# Side-chain replacements in a minibinder against EPAC-1

The target is Rap guanine nucleotide exchange factor 1 (epac-1) from Caenorhabditis elegans.

Target sequence: CGYSVMAGKAEKILEYVLETRIDALGDDISELDVFVEDFILTHDAFMPDNTVCNFLKSYYFRTPYRATRDSITDSCTEEVRCKRRVVQFVYVWCSLLRVNFFLNPVTNSFVEELFCHVIDDRKRLGGMEDILTRIGSIR

Starting binder: DPFKLLRKARQYLSEGQHDRALDVLEKALSIDPDDPYVWYFMGWVYRKMGDLEKAAEHFERAVELAPDDELYLKWLARVYEELGRKEEAEKLYERARELE

Here is the predicted structure of the unmutated complex.
């Protein structure tokens, strides 16, 4: 019951991070975003790694159908944006935890899974090259 | 197992148990006293406690151990700013940008 409330709040916090903080960060992680770093360093107590990874996977596969009413191009752009946010978050996560990210079998396995998804999506979606480069650099 | 110690330290930090987080991190240092990440993490804990001088000391050690690490340079610079040492902070930010 208390954990249920915490989990719902944690998912909204992570969604906020992806849509606001990670999106604003762009390609340059050299600027300190204390909110993102605080979340990554402290989430274990309220959002276990596997819960974070499950949410990230769900977010990665979102298909934006009502975000735009214009064209197929806008729909593909929004789909790629969700994928970019997830890969960028994982890049920051790995950068902050360093070797300890890879010693954790949950996060290590997630990176491998995510890499495979990016390769598959590159076959059907334009605009995935930066995402592929970023996830490949984590490995 | 240093991984388990670091996970426990993160949990203690999130629960506000800063002294317990530091105790666990000191155990991690006894395993590898030259691990810049452990010094960096201790700096984070001291910063959360508001002890900016100790935070700087521990971030300085992380930078000493990994002098070309953009992340450690930026956190030391951030703490120097919080201490009012703006010129020193700016020099570190410049070094970090050069490593990008």
């Amino acid at each position: 019951c208390g954990y249920s409330v915490m989990a719902g709040k944690a998912e909204k916090i992570l969604e906020y991070v992806l849509e606001t903080r990670i999106d604003a960060l762009g390609d340059d992680i050299s600027e300190l975003d204390v909110f993102v770093e605080d979340f990554i360093l402290t989430h274990d107590a309220f959002m276990p790694d596997n819960t974070v990874c499950n949410f990230l996977k769900s977010y990665y596969f979102r298909t934006p159908y009502r975000a735009t009413r214009d064209s197929i191009t806008d729909s593909c752009t929004e789909e790629v944006r969700c994928k970019r946010r997830v890969v960028q978050f994982v890049y920051v996560w790995c950068s902050l935890l360093r070797v300890n990210f890879f010693l954790n079998p949950v996060t290590n396995s997630f990176v491998e899974e995510l890499f495979c998804h990016v390769i598959d999506d590159r076959k059907r979606l334009g605009g995935m090259e930066d995402i592929l480069t970023r996830i490949g650099s984590i490995r | 197992d240093p991984f388990k110690l670091l996970r426990k330290a993160r949990q203690y930090l999130s629960e506000g148990q800063h002294d317990r987080a530091l105790d666990v991190l000191e155990k991690a240092l006894s395993i590898d006293p030259d691990d810049p990440y452990v010094w960096y993490f201790m700096g984070w804990v001291y910063r959360k406690m508001g002890d900016l001088e100790k935070a700087a000391e521990h971030f300085e050690r992380a930078v000493e151990l990994a002098p070309d690490d953009e992340l450690y340079l930026k956190w030391l610079a951030r703490v120097y700013e919080e201490l009012g040492r703006k010129e020193e902070a700016e020099k570190l930010y410049e070094r970090a940008r050069e490593l990008e």

The structures here are computed rather than measured, so read every effect on binding as a prediction.

## 1. Arg7Gln

Arg7Gln removes a positive charge from helix 1 of the starting binder, which has no reliable docking position to read contacts from. The mutant is predicted to be neither stronger nor weaker. Gln7 makes no lasting contact with the target, and the start remains the parent sequence, the best design so far and the basis for the next mutant.

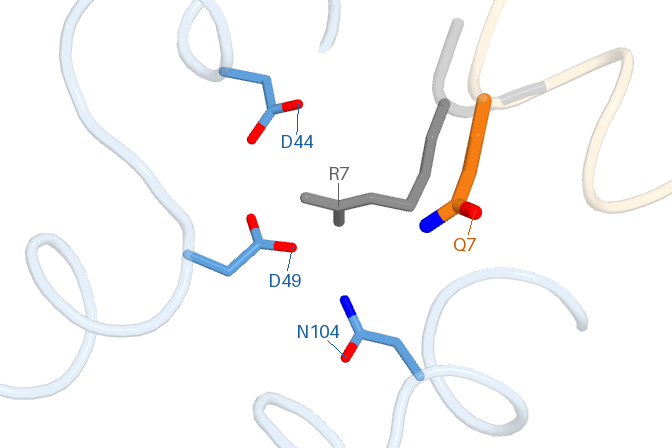
Binder Arg7Gln, with the old side chain gray, the new one orange, and target Asp44, Asp49 and Asn104 blue. Only one of the repeated predictions is pictured each time, with dashes for its possible hydrogen bonds; only those that persist from model to model count as bonds in the text.

## 2. Phe41Leu/Trp75Phe

This pair shrinks aromatic side chains in binder helices 3 and 5, neither with an established partner. With Phe41Leu/Trp75Phe, the binder is expected to bind less tightly. Its placement remains uncertain, so contacts cannot explain the decline, and both replacements are dropped.

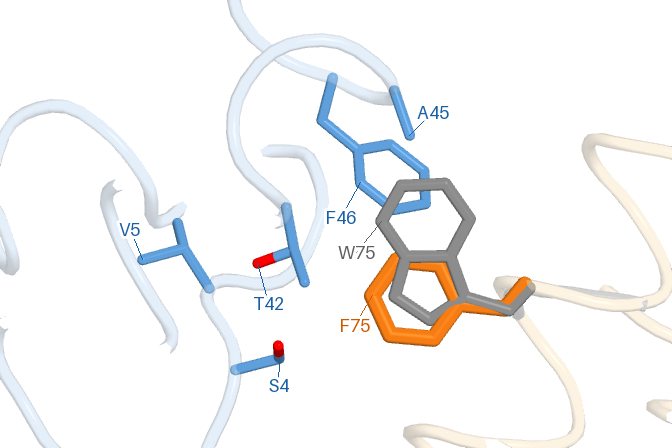
Binder Trp75Phe, with the old binder overlaid on the new pose, and target Thr42, Ala45 and Phe46.

## 3. Ser14Gly

Ser14Gly strips the side chain from a helix 1 residue whose contacts are likewise undefined. When you put it into the binder, predicted affinity rises sharply, and this mutant becomes the parent sequence.

The binder now has a defined pose, with Gly14 just grazing target Thr42 and Ala45. Glycine usually costs helix stability, so the likely compensation is steric: without a side chain here, the helix may settle more comfortably against the target.

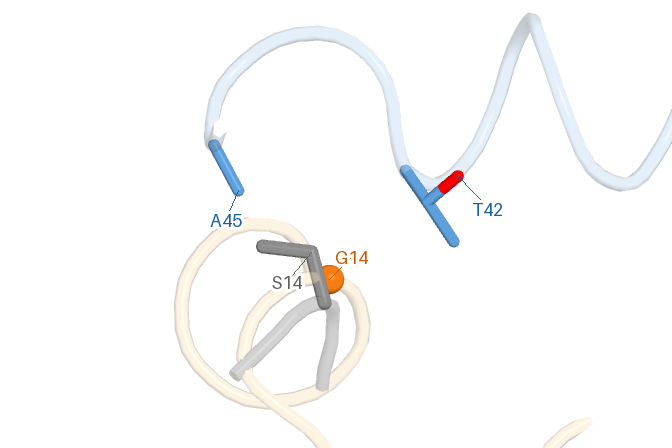
Binder Ser14Gly with target Thr42 and Ala45.

## 4. Gly14His/Glu15Trp

Two rings go into binder helix 1, where Gly14 skims target Thr42 and Ala45 and binder Glu15 brushes the same alanine. The predicted call on Gly14His/Glu15Trp: far worse. The binder no longer docks convincingly, and the parent sequence stays. Crowding is a plausible cause, though either replacement could be responsible.

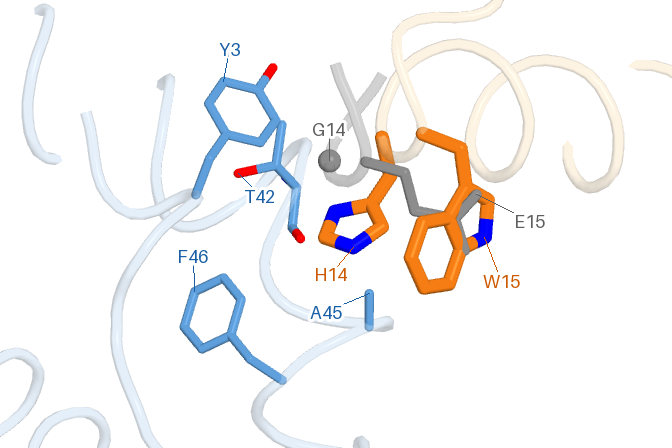
Binder Gly14His/Glu15Trp with target Tyr3, Thr42, Ala45 and Phe46.

## 5. Gly14Ser/Phe41Tyr/Trp75Phe

In the parent sequence, Gly14 lies near target Thr42 and Ala45, and Phe41 rests on target Leu41. Binder Trp75 covers target Leu32 and Glu37, hydrogen bonding to the latter. The triple mutant is probably the weaker binder in the prediction and is set aside.

Binder Ser14 presses against target Thr42 and Ala45, while Tyr41 keeps its leucine partner. Binder Phe75 loses the hydrogen bond but reaches target Leu96. New salt bridges elsewhere apparently do not compensate. Serine is the natural suspect, since it undoes mutant 3.

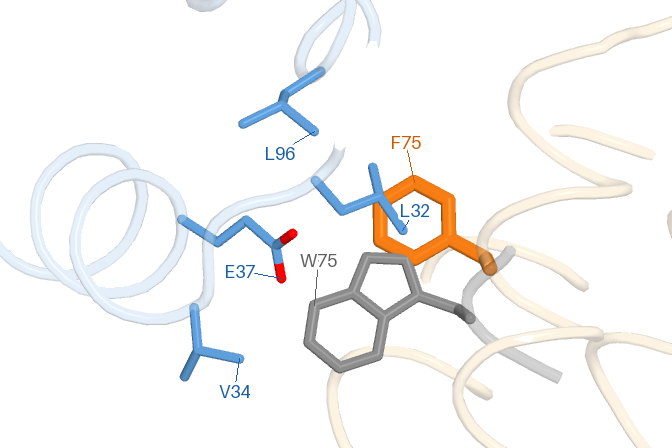
Binder Trp75Phe with target Leu32, Val34, Glu37 and Leu96.

## 6. Trp44Tyr/Glu100Lys

Binder Trp44, in helix 3, lies across target Glu37, Asp38 and Leu41, while the binder's terminal Glu100 has no regular partner. With Trp44Tyr/Glu100Lys, the binder is expected to bind more tightly, and both replacements are carried forward.

Tyr44 still touches target Leu41 and hydrogen bonds to target Asp38. Binder Lys100 forms a salt bridge with target Asp28 and a hydrogen bond with target Ser30, and binder Arg78 pairs with target Glu37. A hydroxyl and a positive charge both plausibly suit this acidic surface, but their shares cannot be separated.

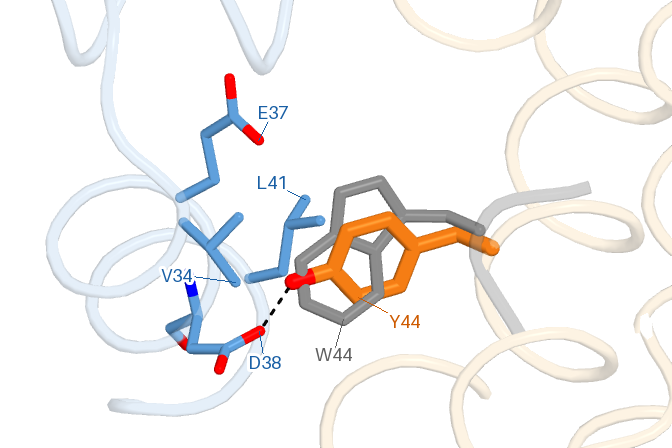
Binder Trp44Tyr with target Val34, Glu37, Asp38 and Leu41.

## 7. Gly14Ser/Tyr37Trp

Binder Tyr37, in helix 3, leans on target Leu96 and Arg98 and hydrogen bonds to that leucine's backbone. Binder Gly14 still skims target Thr42 and Ala45. When you put in Gly14Ser/Tyr37Trp, predicted affinity falls, so neither is kept.

Trp37 preserves the backbone bond but now lies against target Leu97 and Arg98, while Ser14 meets target Thr42. The serine could account for the loss, leaving the tryptophan's effect unresolved.

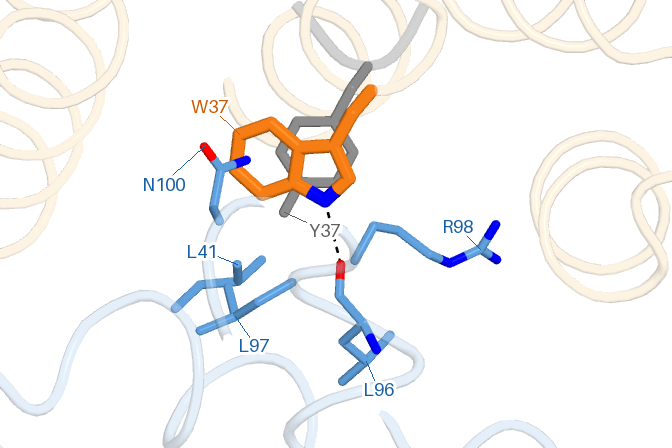
Binder Tyr37Trp with target Leu96, Leu97 and Arg98.

## 8. Leu6Trp/Gly14Ser

Both sites are in binder helix 1 and make only glancing contact, Leu6 with target Asn100 and Gly14 with target Thr42 and Ala45. The computed call on Leu6Trp/Gly14Ser: worse. The parent sequence stands.

Trp6 settles against target Leu97 and Asn100, and Ser14 against target Thr42. Binder Arg10 gains hydrogen bonds but loses its salt bridge to target Asp44, and binder Arg7 loses target Asp49. Added bulk may be shifting the helix's contacts unfavorably.

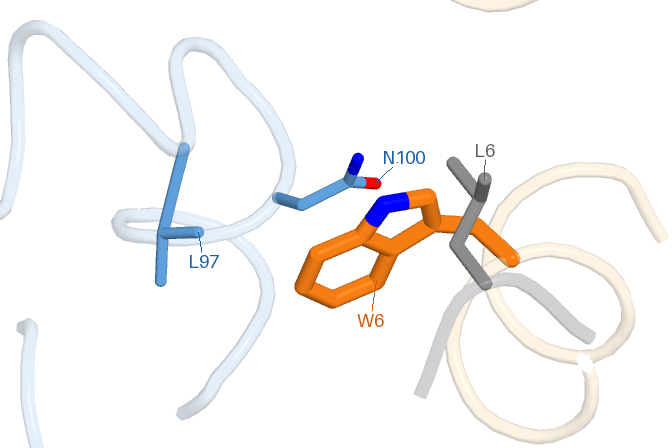
Binder Leu6Trp with target Leu97 and Asn100.

## 9. Phe3Gln

Binder Phe3, early in helix 1, sits against target Asn100, Leu103 and Asn104. Built from the parent sequence, the Phe3Gln mutant is predicted to bind about equally well and is not adopted. Gln3 retains target Asn100 and Leu103, suggesting that this site does not require an aromatic ring.

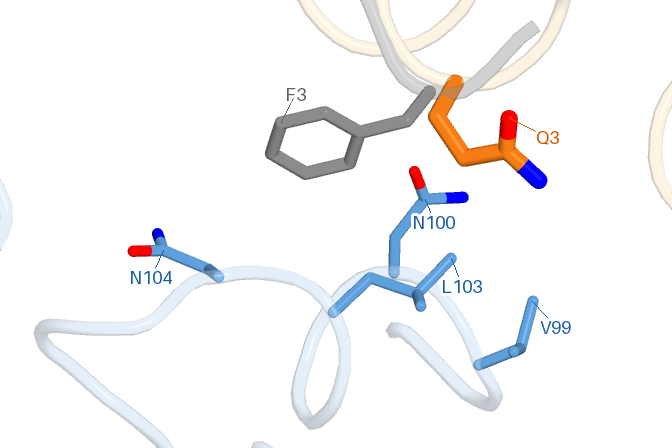
Binder Phe3Gln with target Val99, Asn100, Leu103 and Asn104.

## 10. Leu6Trp/Trp75Phe

Binder Leu6 brushes target Asn100, and binder Trp75 both touches and hydrogen bonds to target Glu37. With Leu6Trp/Trp75Phe, the binder is expected to bind about as tightly, leaving the parent sequence unchanged.

Trp6 again reaches target Leu97, and Phe75 trades the hydrogen bond for contact with target Leu32. The salt bridges lost in mutant 8 disappear here too, which points toward Ser14 as that mutant's liability.

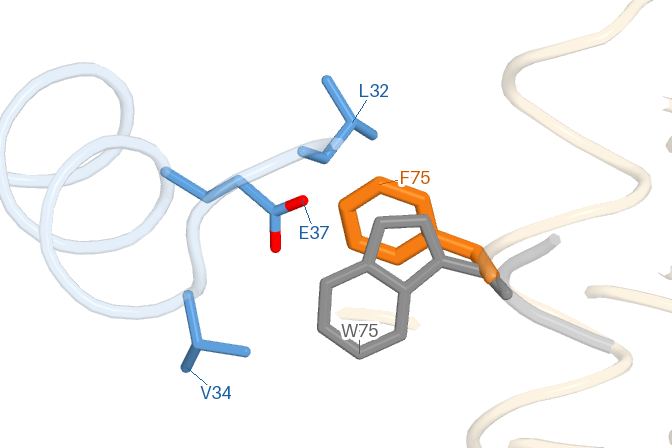
Binder Trp75Phe with target Leu32, Val34 and Glu37.

## 11. Tyr40Trp/Trp75Phe

Binder Tyr40, in helix 3, only just reaches target Leu41 and Leu96, while Trp75 engages target Glu37. When you put Tyr40Trp/Trp75Phe into the binder, predicted affinity rises, and both enter the parent sequence.

Trp40 rests against target Leu41, and Phe75 against target Leu32, Glu37 and Leu96. Better burial of these leucines is a likely reason. The neutral result of mutant 10 hints that Trp40 matters more, though neither replacement is tested alone.

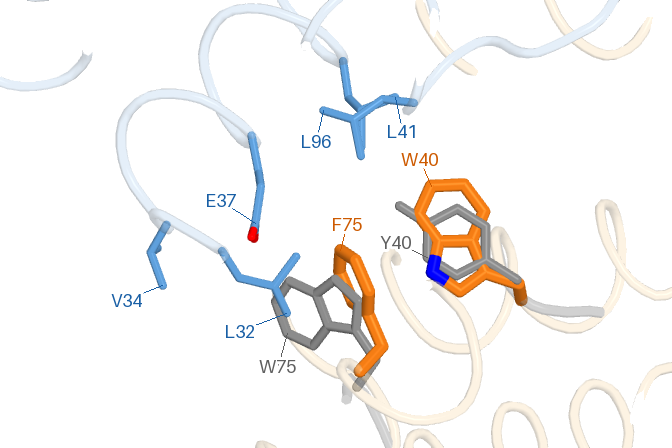
Binder Tyr40Trp/Trp75Phe with target Leu32, Glu37, Leu41 and Leu96.

## 12. Gly14Ser/Tyr44Trp/Lys100Glu

Three binder positions return to their starting residues. Gly14 grazes target Thr42 and Ala45, Tyr44 engages target Asp38 and Leu41, and Lys100 has no persistent contact in this parent sequence. The predicted call: slightly worse, so none is kept.

Ser14 meets target Thr42, Trp44 hydrogen bonds to target Glu37 instead of Asp38, and Glu100 bonds to target Ser30 while approaching target Asp28. Crowding and charge repulsion may both contribute, but the contacts do not explain why the cost is so small.

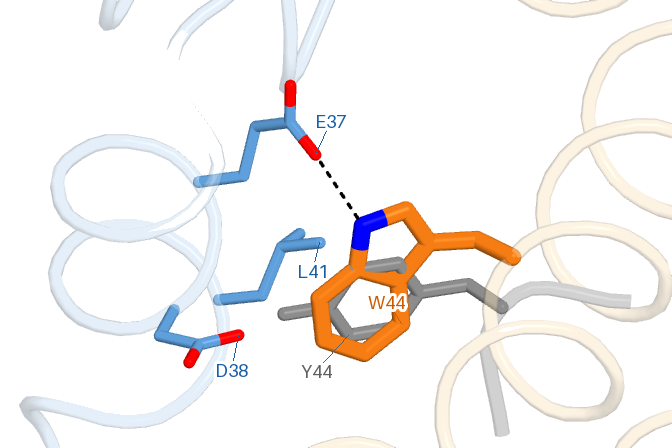
Binder Tyr44Trp with target Glu37, Asp38 and Leu41.

## 13. Leu6Trp/Lys48Arg/Glu94Arg

On the binder, Leu6 skims target Asn100, Lys48 in helix 3 forms a salt bridge with target Asp38, and Glu94 in helix 6 has no stable target partner. This mutant is predicted to be neither stronger nor weaker than the parent sequence, which stays.

Arg48 preserves the salt bridge, Arg94 remains unengaged, and Trp6 again adds contact with target Leu97 without evident benefit. Either positive side chain seems acceptable at position 48.

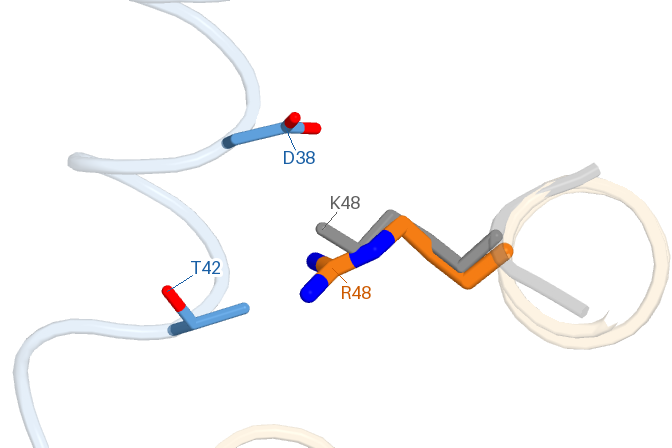
Binder Lys48Arg with target Asp38 and Thr42.

## 14. Gly14Ser/Trp40Tyr/Lys100Glu

Before these binder replacements, Gly14 lies near target Thr42 and Ala45, Trp40 covers target Leu41, and Lys100 has no steady partner. With all three, the binder is expected to bind far less tightly, and the mutant is dropped.

Ser14 presses on target Thr42 and Ala45, Tyr40 hardly reaches target Leu41 and Leu96, and Glu100 sits near the like charge of target Asp28. Mutant 12 shares the serine and glutamate yet loses little, which suggests that the large ring at position 40 matters, although the two also differ at position 44.

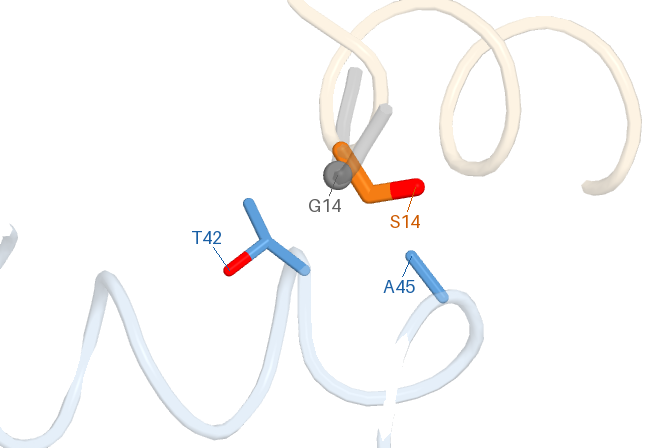
Binder Gly14Ser with target Thr42 and Ala45.

## What this target wants from a binder

The best design is mutant 11, which carries Ser14Gly/Tyr40Trp/Trp44Tyr/Trp75Phe/Glu100Lys. It has a confidently modelled interface and is predicted to bind far better than the start.

Final sequence: DPFKLLRKARQYLGEGQHDRALDVLEKALSIDPDDPYVWWFMGYVYRKMGDLEKAAEHFERAVELAPDDELYLKFLARVYEELGRKEEAEKLYERARELK

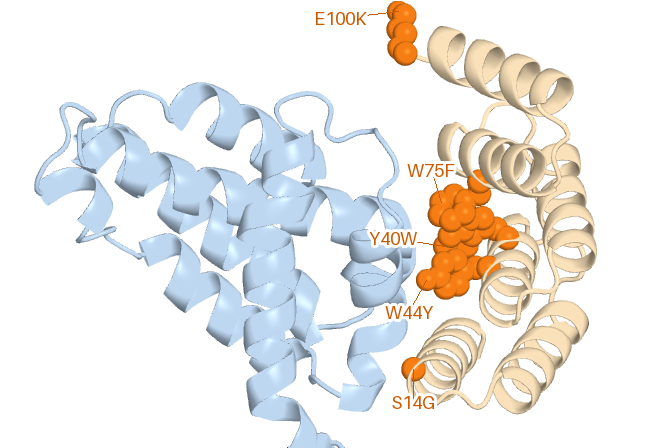
The final complex, with the target pale blue, the binder pale orange, and side chains that differ from the start as orange spheres.

The predictions most clearly favor glycine at binder position 14, facing target Thr42 and Ala45. They also favor aromatic cover for the target's leucines. Binder Trp40, Phe41 and Tyr44 gather around target Leu41, while binder Phe75 spans target Leu32 and Leu96. Binder Tyr37 adds packing and a hydrogen bond to the backbone of target Leu96.

Around this core, the favored design meets acidic residues with hydrogen bond donors and positive charges. Binder Tyr44 and Lys48 engage target Asp38, and binder Arg7, Arg10 and Arg78 pair with target Asp49, Asp44 and Glu37, respectively. Binder Asp69 supplies the opposite charge for target Arg98. Several of these positions are never varied, so their importance is inferred from structure alone. Binder positions 3, 6 and 94 appear tolerant of the replacements tried.

The predictions argue against any added bulk at binder position 14 and, less certainly, against a smaller ring at 40 or a negative charge at 100.